Stepwise mutation of a minibinder against a mycobacterial immunity protein

The starting design is an 89-residue helical minibinder that lays its second helix across the strands and loops of an acidic face on immunity protein 51 of a polymorphic toxin system from Mycobacteriaceae. All structures and binding outcomes here come from prediction, and none has been measured.

Target sequence: MDPFFLDDEDPASVALLLSTGDLTVDAAVEAHGHTPNGDFWTGVAEYLISNYRPDLSDVFEFDPEAGTFAAYGNRDQLLALADLMRPAVTDSDAIGALISTATAAGHEFDD

Starting design: DEEEEDEALLEMLKAKLEELESKEERYFRQYQAALKKKKEVAAADAAAGGSSDTEDDYDEIMQLMQRMYVRAHREKHKVKQRIRRLRRR

The two are predicted to dock like this:
């Protein structure tokens, strides 16, 4: 699951978390004018869903905090979300390109 | 009357929310402290040319603190939803 944490202790509401603020991509996020907090990564998730997995629209409850990205929902759908996000979370070139493309498309990050 | 009872319930839920935020913060700090210790041990082990079971012990603490954080975060999420429903009036 790296760098995500999946908690399925409650199978009716599985949790997907990402601890923010100590990722190697943080410098790239800041260089593009954003704060790599839970709100930023929620914006990344929403952009990727709308563009690549619209079948995952409105299936999650996001509850970000300054140091945490958090999504609640179905286990298999959360695993798909984690797979969708992992390149952006782990590759500074990938997140840089994503920010540039999303901004050009009019997407607003609420960081 | 019903309006006063709703205000009392709202205040109780806000107090519960503050309690859960305090728990959540403590587990997050414990996670960060264990991570810092793990990094110190890893650096010391690399300098000595080996590895140790102490690094694995900090991994176990980190996993426990993440689980406790998620439990508090999940309860906090439910309390926020209850507050939203009550405010619909």
């Amino acid at each position: 699951m790296d760098p995500f944490f999946l908690d399925d202790e409650d199978p009716a509401s599985v949790a997907l978390l990402l601890s923010t603020g100590d990722l190697t991509v943080d410098a790239a996020v800041e260089a593009h004018g954003h704060t790599p907090n839970g709100d930023f990564w929620t914006g990344v998730a929403e952009y990727l869903i709308s563009n690549y997995r619209p079948d995952l629209s409105d299936v999650f409850e996001f509850d970000p905090e300054a140091g945490t990205f958090a999504a609640y929902g179905n286990r298999d759908q959360l695993l798909a979300l984690a797979d969708l996000m992992r390149p952006a979370v782990t590759d500074s070139d990938a997140i840089g390109a994503l920010i540039s493309t999303a901004t050009a498309a009019g997407h607003e990050f609420d960081d | 009357d019903e309006e006063e009872e709703d205000e009392a319930l709202l205040e109780m839920l806000k107090a519960k929310l503050e309690e859960l935020e305090s728990k959540e913060e403590r587990y997050f700090r414990q996670y960060q402290a264990a991570l810092k210790k793990k990094k110190e041990v890893a650096a010391a082990d690399a300098a000595a040319g080996g590895s140790s079971d102490t690094e694995d012990d900090y991994d176990e603490i980190m996993q426990l603190m993440q689980r406790m954080y998620v439990r508090a975060h999940r309860e906090k999420h439910k309390v926020k939803q209850r507050i939203r429903r009550l405010r619909r009036r």

On the binder's second helix, Gln66, Tyr69 and Val70 cover a patch around target Phe5 and Leu17, while binder His73 and His77 lie against target Asp63 and Tyr72. Binder Arg71, Arg74, Lys76, Lys78 and Lys80 form salt bridges with target Glu9, Asp7, Glu65, Asp10 and Asp63, respectively. On the first helix, binder Glu24 sits near the similarly charged target Glu65.

Each round mutates the incumbent, the best binder so far. Round 1 changes arginine 67 to lysine. On this prediction, the mutation would make binding stronger, and it is kept. Both side chains are positive and only graze target Phe5 and Asp7 from the second helix, so the contacts do not explain the gain.

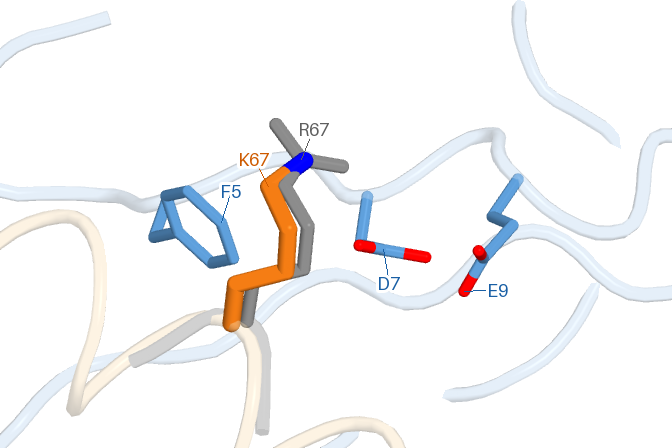
Arginine 67 to lysine, with the old side chain gray, the new one orange, and target Phe5, Asp7 and Glu9 blue. Here and below, any dashes link polar atoms that lie close in one sampled model; the discussion ignores those that don't recur across predictions.

Round 2 changes glutamate 24 to glutamine and tyrosine 31 to proline. This form is predicted to grip the target less tightly and is dropped. Binder Gln24 removes the negative charge near target Glu65, while binder Pro31 gives up a faint contact with target Ser19. Proline lacks the backbone hydrogen that a helix relies on, so it may disturb the first helix.

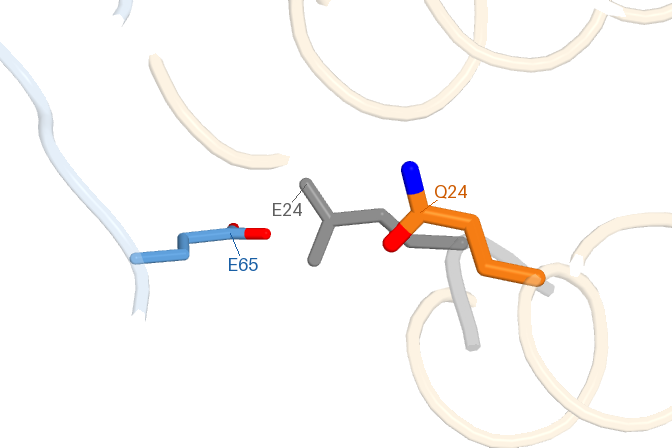
Glutamate 24 to glutamine, beside target Glu65.

Round 3 pairs glutamate 24 to glutamine with lysine 39 to arginine. Were the binder to take on both, the expected result would be little change in binding, so the incumbent stays. The like-charge pairing again disappears, but binder position 39 loses its salt bridge to target Asp22. These effects may offset each other, and the comparison points to proline as the likelier problem in round 2.

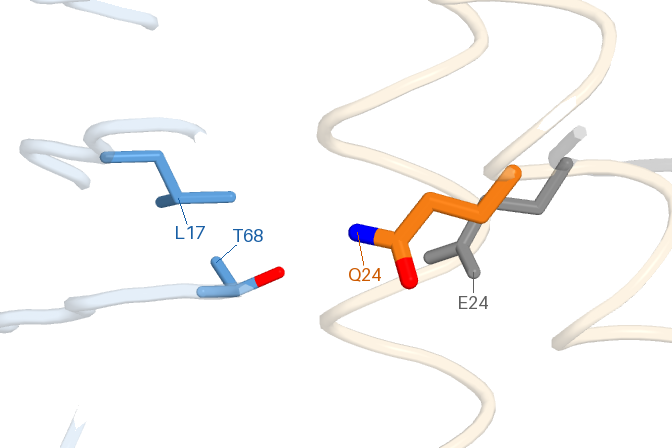
Glutamate 24 to glutamine near target Leu17 and Thr68, with the old binder laid onto the new pose.

Round 4 changes histidine 73 to tryptophan and arginine 74 to valine. The pair is expected to weaken the complex greatly and is rejected. In the incumbent, His73 hydrogen-bonds to target Tyr72 and the backbone of target Asp63. Binder Arg74 pairs with target Asp7 and hydrogen-bonds to the target backbone there and at Ser13. The variant cannot be placed reliably, so its contacts are unknown. Tryptophan may be too bulky, and valine cannot supply arginine's polar bonds.

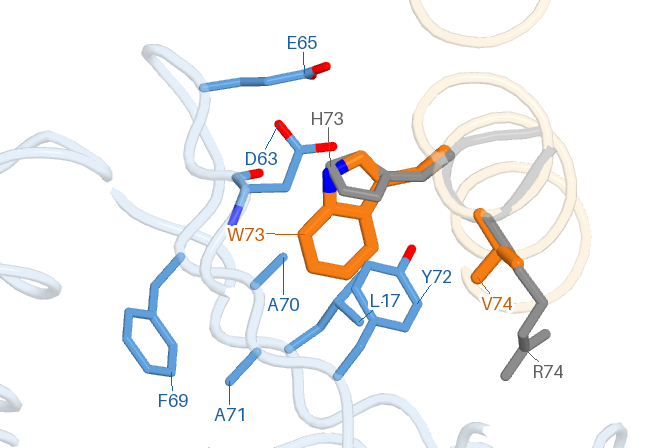
Histidine 73 to tryptophan and arginine 74 to valine, laid onto the earlier pose near target Leu17, Asp63, Glu65 and Tyr72.

Round 5 changes tyrosine 31 to leucine and glutamine 66 to valine. As modelled, these would make binding weaker, and neither is kept. Both new side chains rest on target Phe5, but binder Val70 loses that ring and binder Arg74 loses its hydrogen bond to the backbone of target Asp7. The new packing may come at the expense of better contacts.

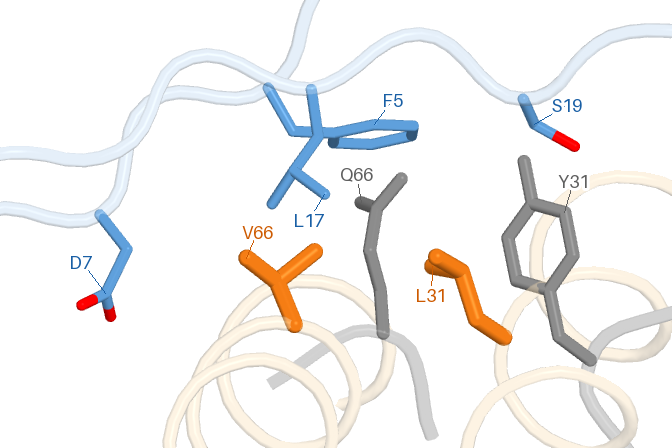
Glutamine 66 to valine and tyrosine 31 to leucine, with target Phe5, Asp7, Leu17 and Ser19.

Round 6 changes glutamate 24 to serine and phenylalanine 28 to leucine. This form is computed to hold the target far less tightly and is discarded. Binder Ser24 makes no lasting contact, and binder position 28 moves from target Gly67 to Phe5 and Ser19. Binder Tyr69 loses its hydrogen bond to target Glu65 and its packing against Thr68, suggesting that changes in the first helix can unsettle the second.

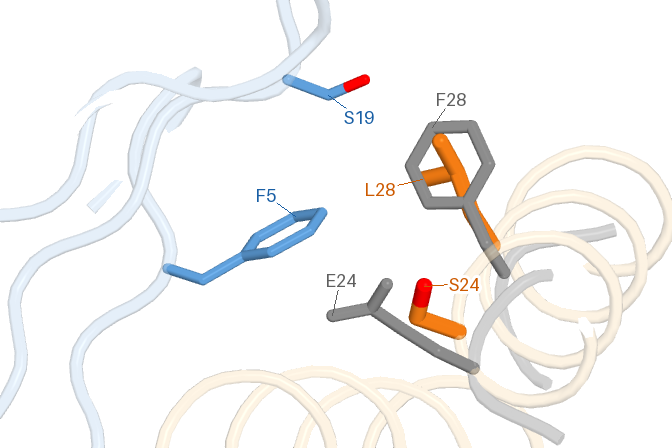
Phenylalanine 28 to leucine and glutamate 24 to serine, with target Phe5 and Ser19 and the old binder laid onto the new pose.

Round 7 changes leucine 35 to lysine and glutamine 81 to lysine. The predicted result is an improvement in binding, and both are carried forward. Binder Lys35 turns a glancing contact with target Asp22 into a salt bridge, and binder Lys81 replaces a hydrogen bond to target Glu61 with a salt bridge and packing. Matching charges at opposite ends of the site probably helps, although neither mutation is tested alone.

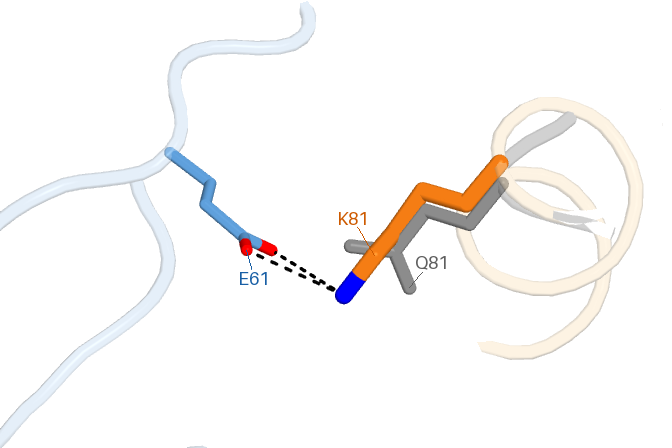
Glutamine 81 to lysine, beside target Glu61.

Round 8 changes glutamate 21 to arginine. This is expected to weaken the complex, and the incumbent stands. Binder Glu21 has no steady partner, whereas arginine forms a salt bridge with target Glu65. The pose shifts, however, and binder Lys35 and Lys67 lose the bridges they make in the incumbent to target Asp22 and Glu9. The new ion pair apparently does not repay these losses.

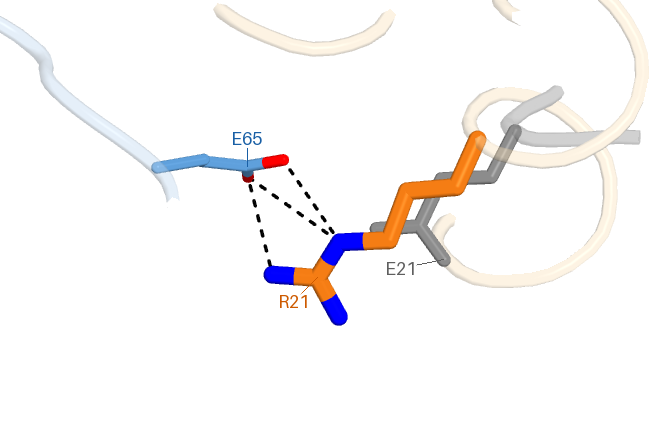
Glutamate 21 to arginine beside target Glu65, with the old binder laid onto the new pose.

Round 9 changes glutamine 66 to threonine and arginine 71 to methionine. On this prediction, binding would be much weaker, so both are dropped. Binder Thr66 still lies against target Phe5, but the uncharged binder Met71 loses the salt bridge to target Glu9, as does binder Lys67. Losing both links to that acid is a plausible cause, though threonine, a poor helix former, may contribute.

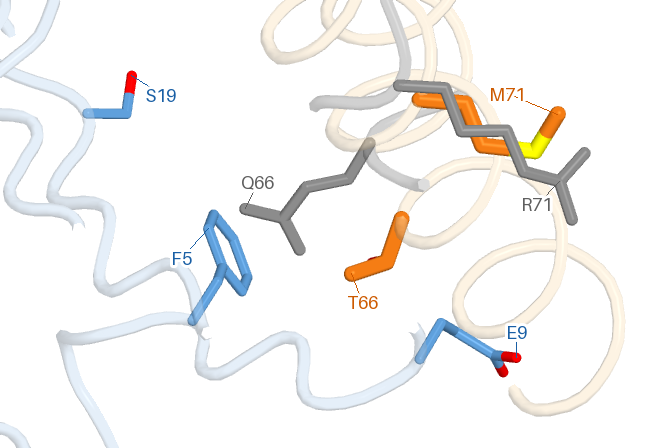
Glutamine 66 to threonine and arginine 71 to methionine, with target Phe5, Glu9 and Ser19.

Round 10 changes tyrosine 69 to methionine and arginine 71 to alanine. The variant has a far looser predicted grip and is rejected. Binder Tyr69 covers target Leu17 and Thr68 and hydrogen-bonds to Glu65 and Thr68, whereas methionine merely brushes target Ser19. The salt bridges to target Glu9 also vanish again. Losing either the ring or the charge could account for the decline.

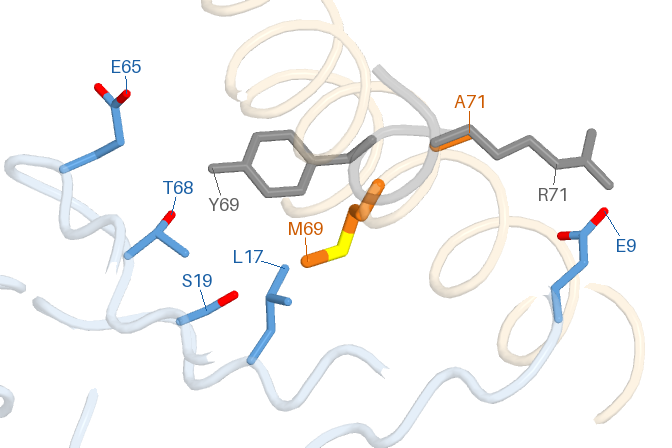
Tyrosine 69 to methionine and arginine 71 to alanine, with target Glu9, Leu17, Ser19, Glu65 and Thr68.

Round 11 changes histidine 73 to lysine and histidine 77 to tyrosine. Were the binder to adopt these, the computed result would be a loss of binding, so it keeps both histidines. Binder Lys73 forms a salt bridge with target Glu65 but gives up the hydrogen bonds to target Asp63 and Tyr72. Binder Tyr77 retains a hydrogen bond to target Glu61 and loses the one to Asp63. Compact histidine rings seem to fit this polar patch better.

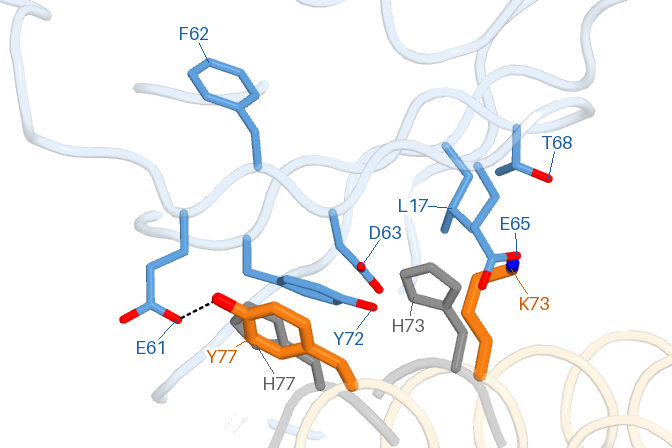
Histidine 73 to lysine and histidine 77 to tyrosine, with target Leu17, Glu61, Asp63, Glu65, Thr68 and Tyr72.

Round 12 combines tyrosine 31 to histidine with histidine 77 to tyrosine. These are expected to weaken the complex sharply and are discarded. Binder His31 settles on target Phe5 in place of skimming Ser19. Binder Tyr77 again lacks the hydrogen bond to target Asp63, and binder His73 loses its own to target Tyr72. Two losses sharing Tyr77 cast suspicion on it without isolating it.

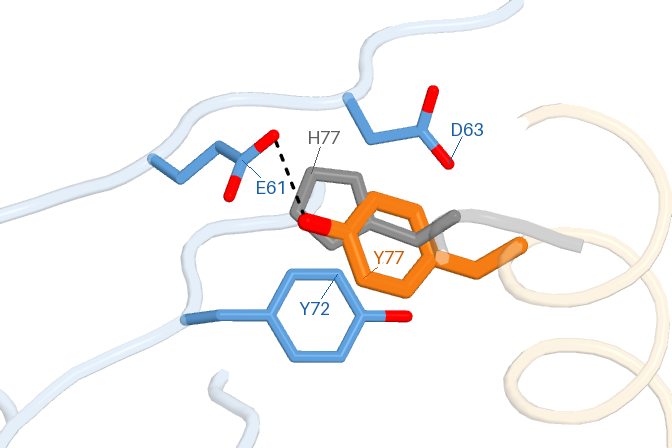
Histidine 77 to tyrosine, with target Glu61, Asp63 and Tyr72.

Round 13 changes phenylalanine 28 to leucine, valine 41 to leucine and tyrosine 69 to tryptophan. As predicted, the three would make binding stronger, and all enter the incumbent. Binder Trp69 keeps a hydrogen bond to target Thr68 and extends its packing from Leu17 and Thr68 to Leu18 and Ser19. Binder Leu28 rests on target Gly67, which phenylalanine only grazes in the outgoing incumbent, while binder Leu41 has no steady target contact. The broader ring is a plausible source of the gain, but its share cannot be separated.

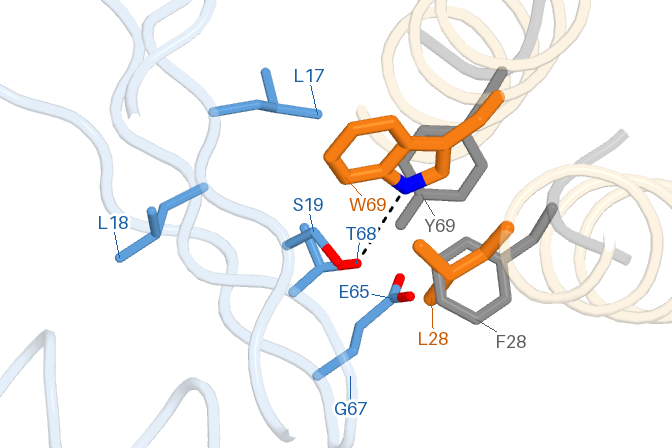
Tyrosine 69 to tryptophan and phenylalanine 28 to leucine, with target Leu17, Leu18, Ser19, Glu65, Gly67 and Thr68.

Round 14 changes glutamate 21 to arginine and lysine 76 to methionine. This form is predicted to grip more tightly and becomes the incumbent. Binder Arg21 takes over the salt bridge to target Glu65 from binder Lys76, whose replacement packs against that glutamate. Binder Glu24 gains a hydrogen bond to target Thr68. Since Arg21 alone fares worse in round 8, its value seems to depend on context, perhaps the removal of a competing lysine or the mutations of round 13.

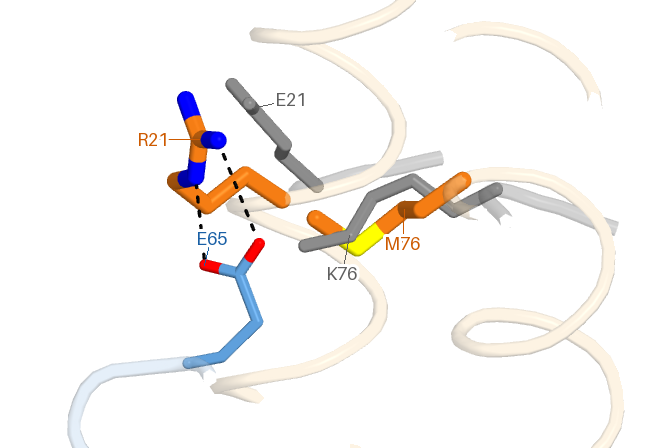
Lysine 76 to methionine and glutamate 21 to arginine, around target Glu65.

Round 15 changes glutamate 4 to aspartate and valine 70 to alanine. Taking on both would leave computed binding about the same, and neither is kept. Binder position 4 has no lasting target contact either way. Binder Ala70 still meets target Phe5 and Asp7 but no longer reaches Leu17. A new salt bridge from binder Arg74 to target Glu9 may compensate.

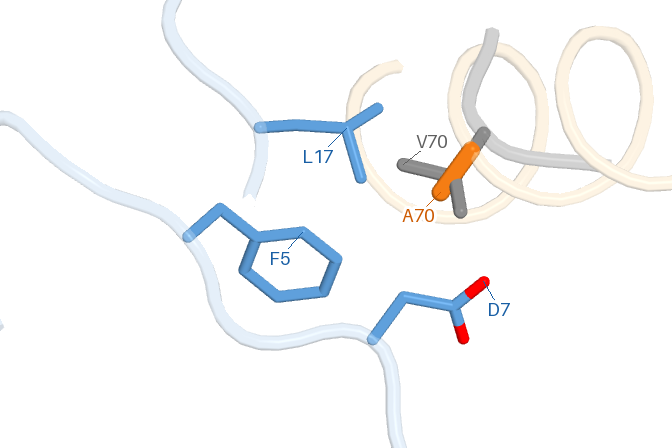
Valine 70 to alanine, with target Phe5, Asp7 and Leu17.

Round 16 changes lysine 39 to asparagine and aspartate 53 to lysine. These are expected to leave the complex essentially unchanged, and the incumbent stays. Neither binder position engages the target steadily before or after, which probably explains why the added net positive charge has little effect.

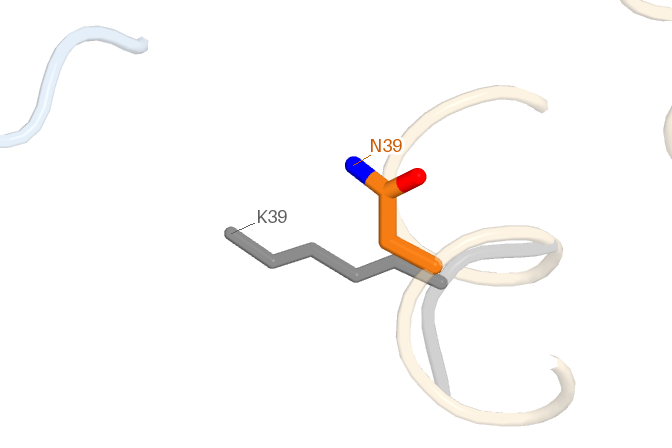
Lysine 39 to asparagine, with no target residue close enough to be drawn.

The best design overall is that of round 14, which has a confidently modelled interface and is predicted to bind far better than the start. It carries Arg21, Leu28, Lys35, Leu41, Lys67, Trp69, Met76 and Lys81.

Final design: DEEEEDEALLEMLKAKLEELRSKEERYLRQYQAAKKKKKELAAADAAAGGSSDTEDDYDEIMQLMQKMWVRAHREMHKVKKRIRRLRRR

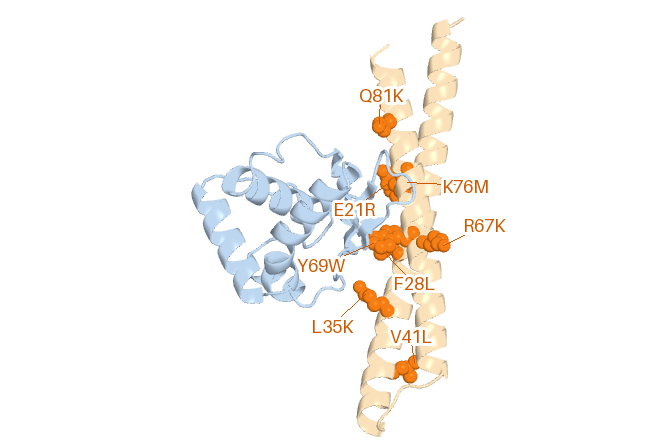
The final complex, with the target pale blue, the binder pale orange and side chains that differ from the start as orange spheres.

The predictions favor a binder whose second helix carries most of the interface. That means a broad, hydrogen-bonding aromatic at position 69 over target Leu17 and Thr68, a small nonpolar residue at 70, histidines at 73 and 77 against target Asp63 and Tyr72, and arginines at 71 and 74 facing target Glu9 and Asp7. Around this core, they favor binder lysines at 35 and 81 for target Asp22 and Glu61, lysine over arginine at binder position 67, and binder Arg21 together with Met76 at target Glu65.

Much of this evidence comes from combined mutations. Within that limit, the predictions argue against proline in the first helix, replacing the central histidines or arginines, and adding contacts around target Phe5 or Glu65 at the cost of established ones.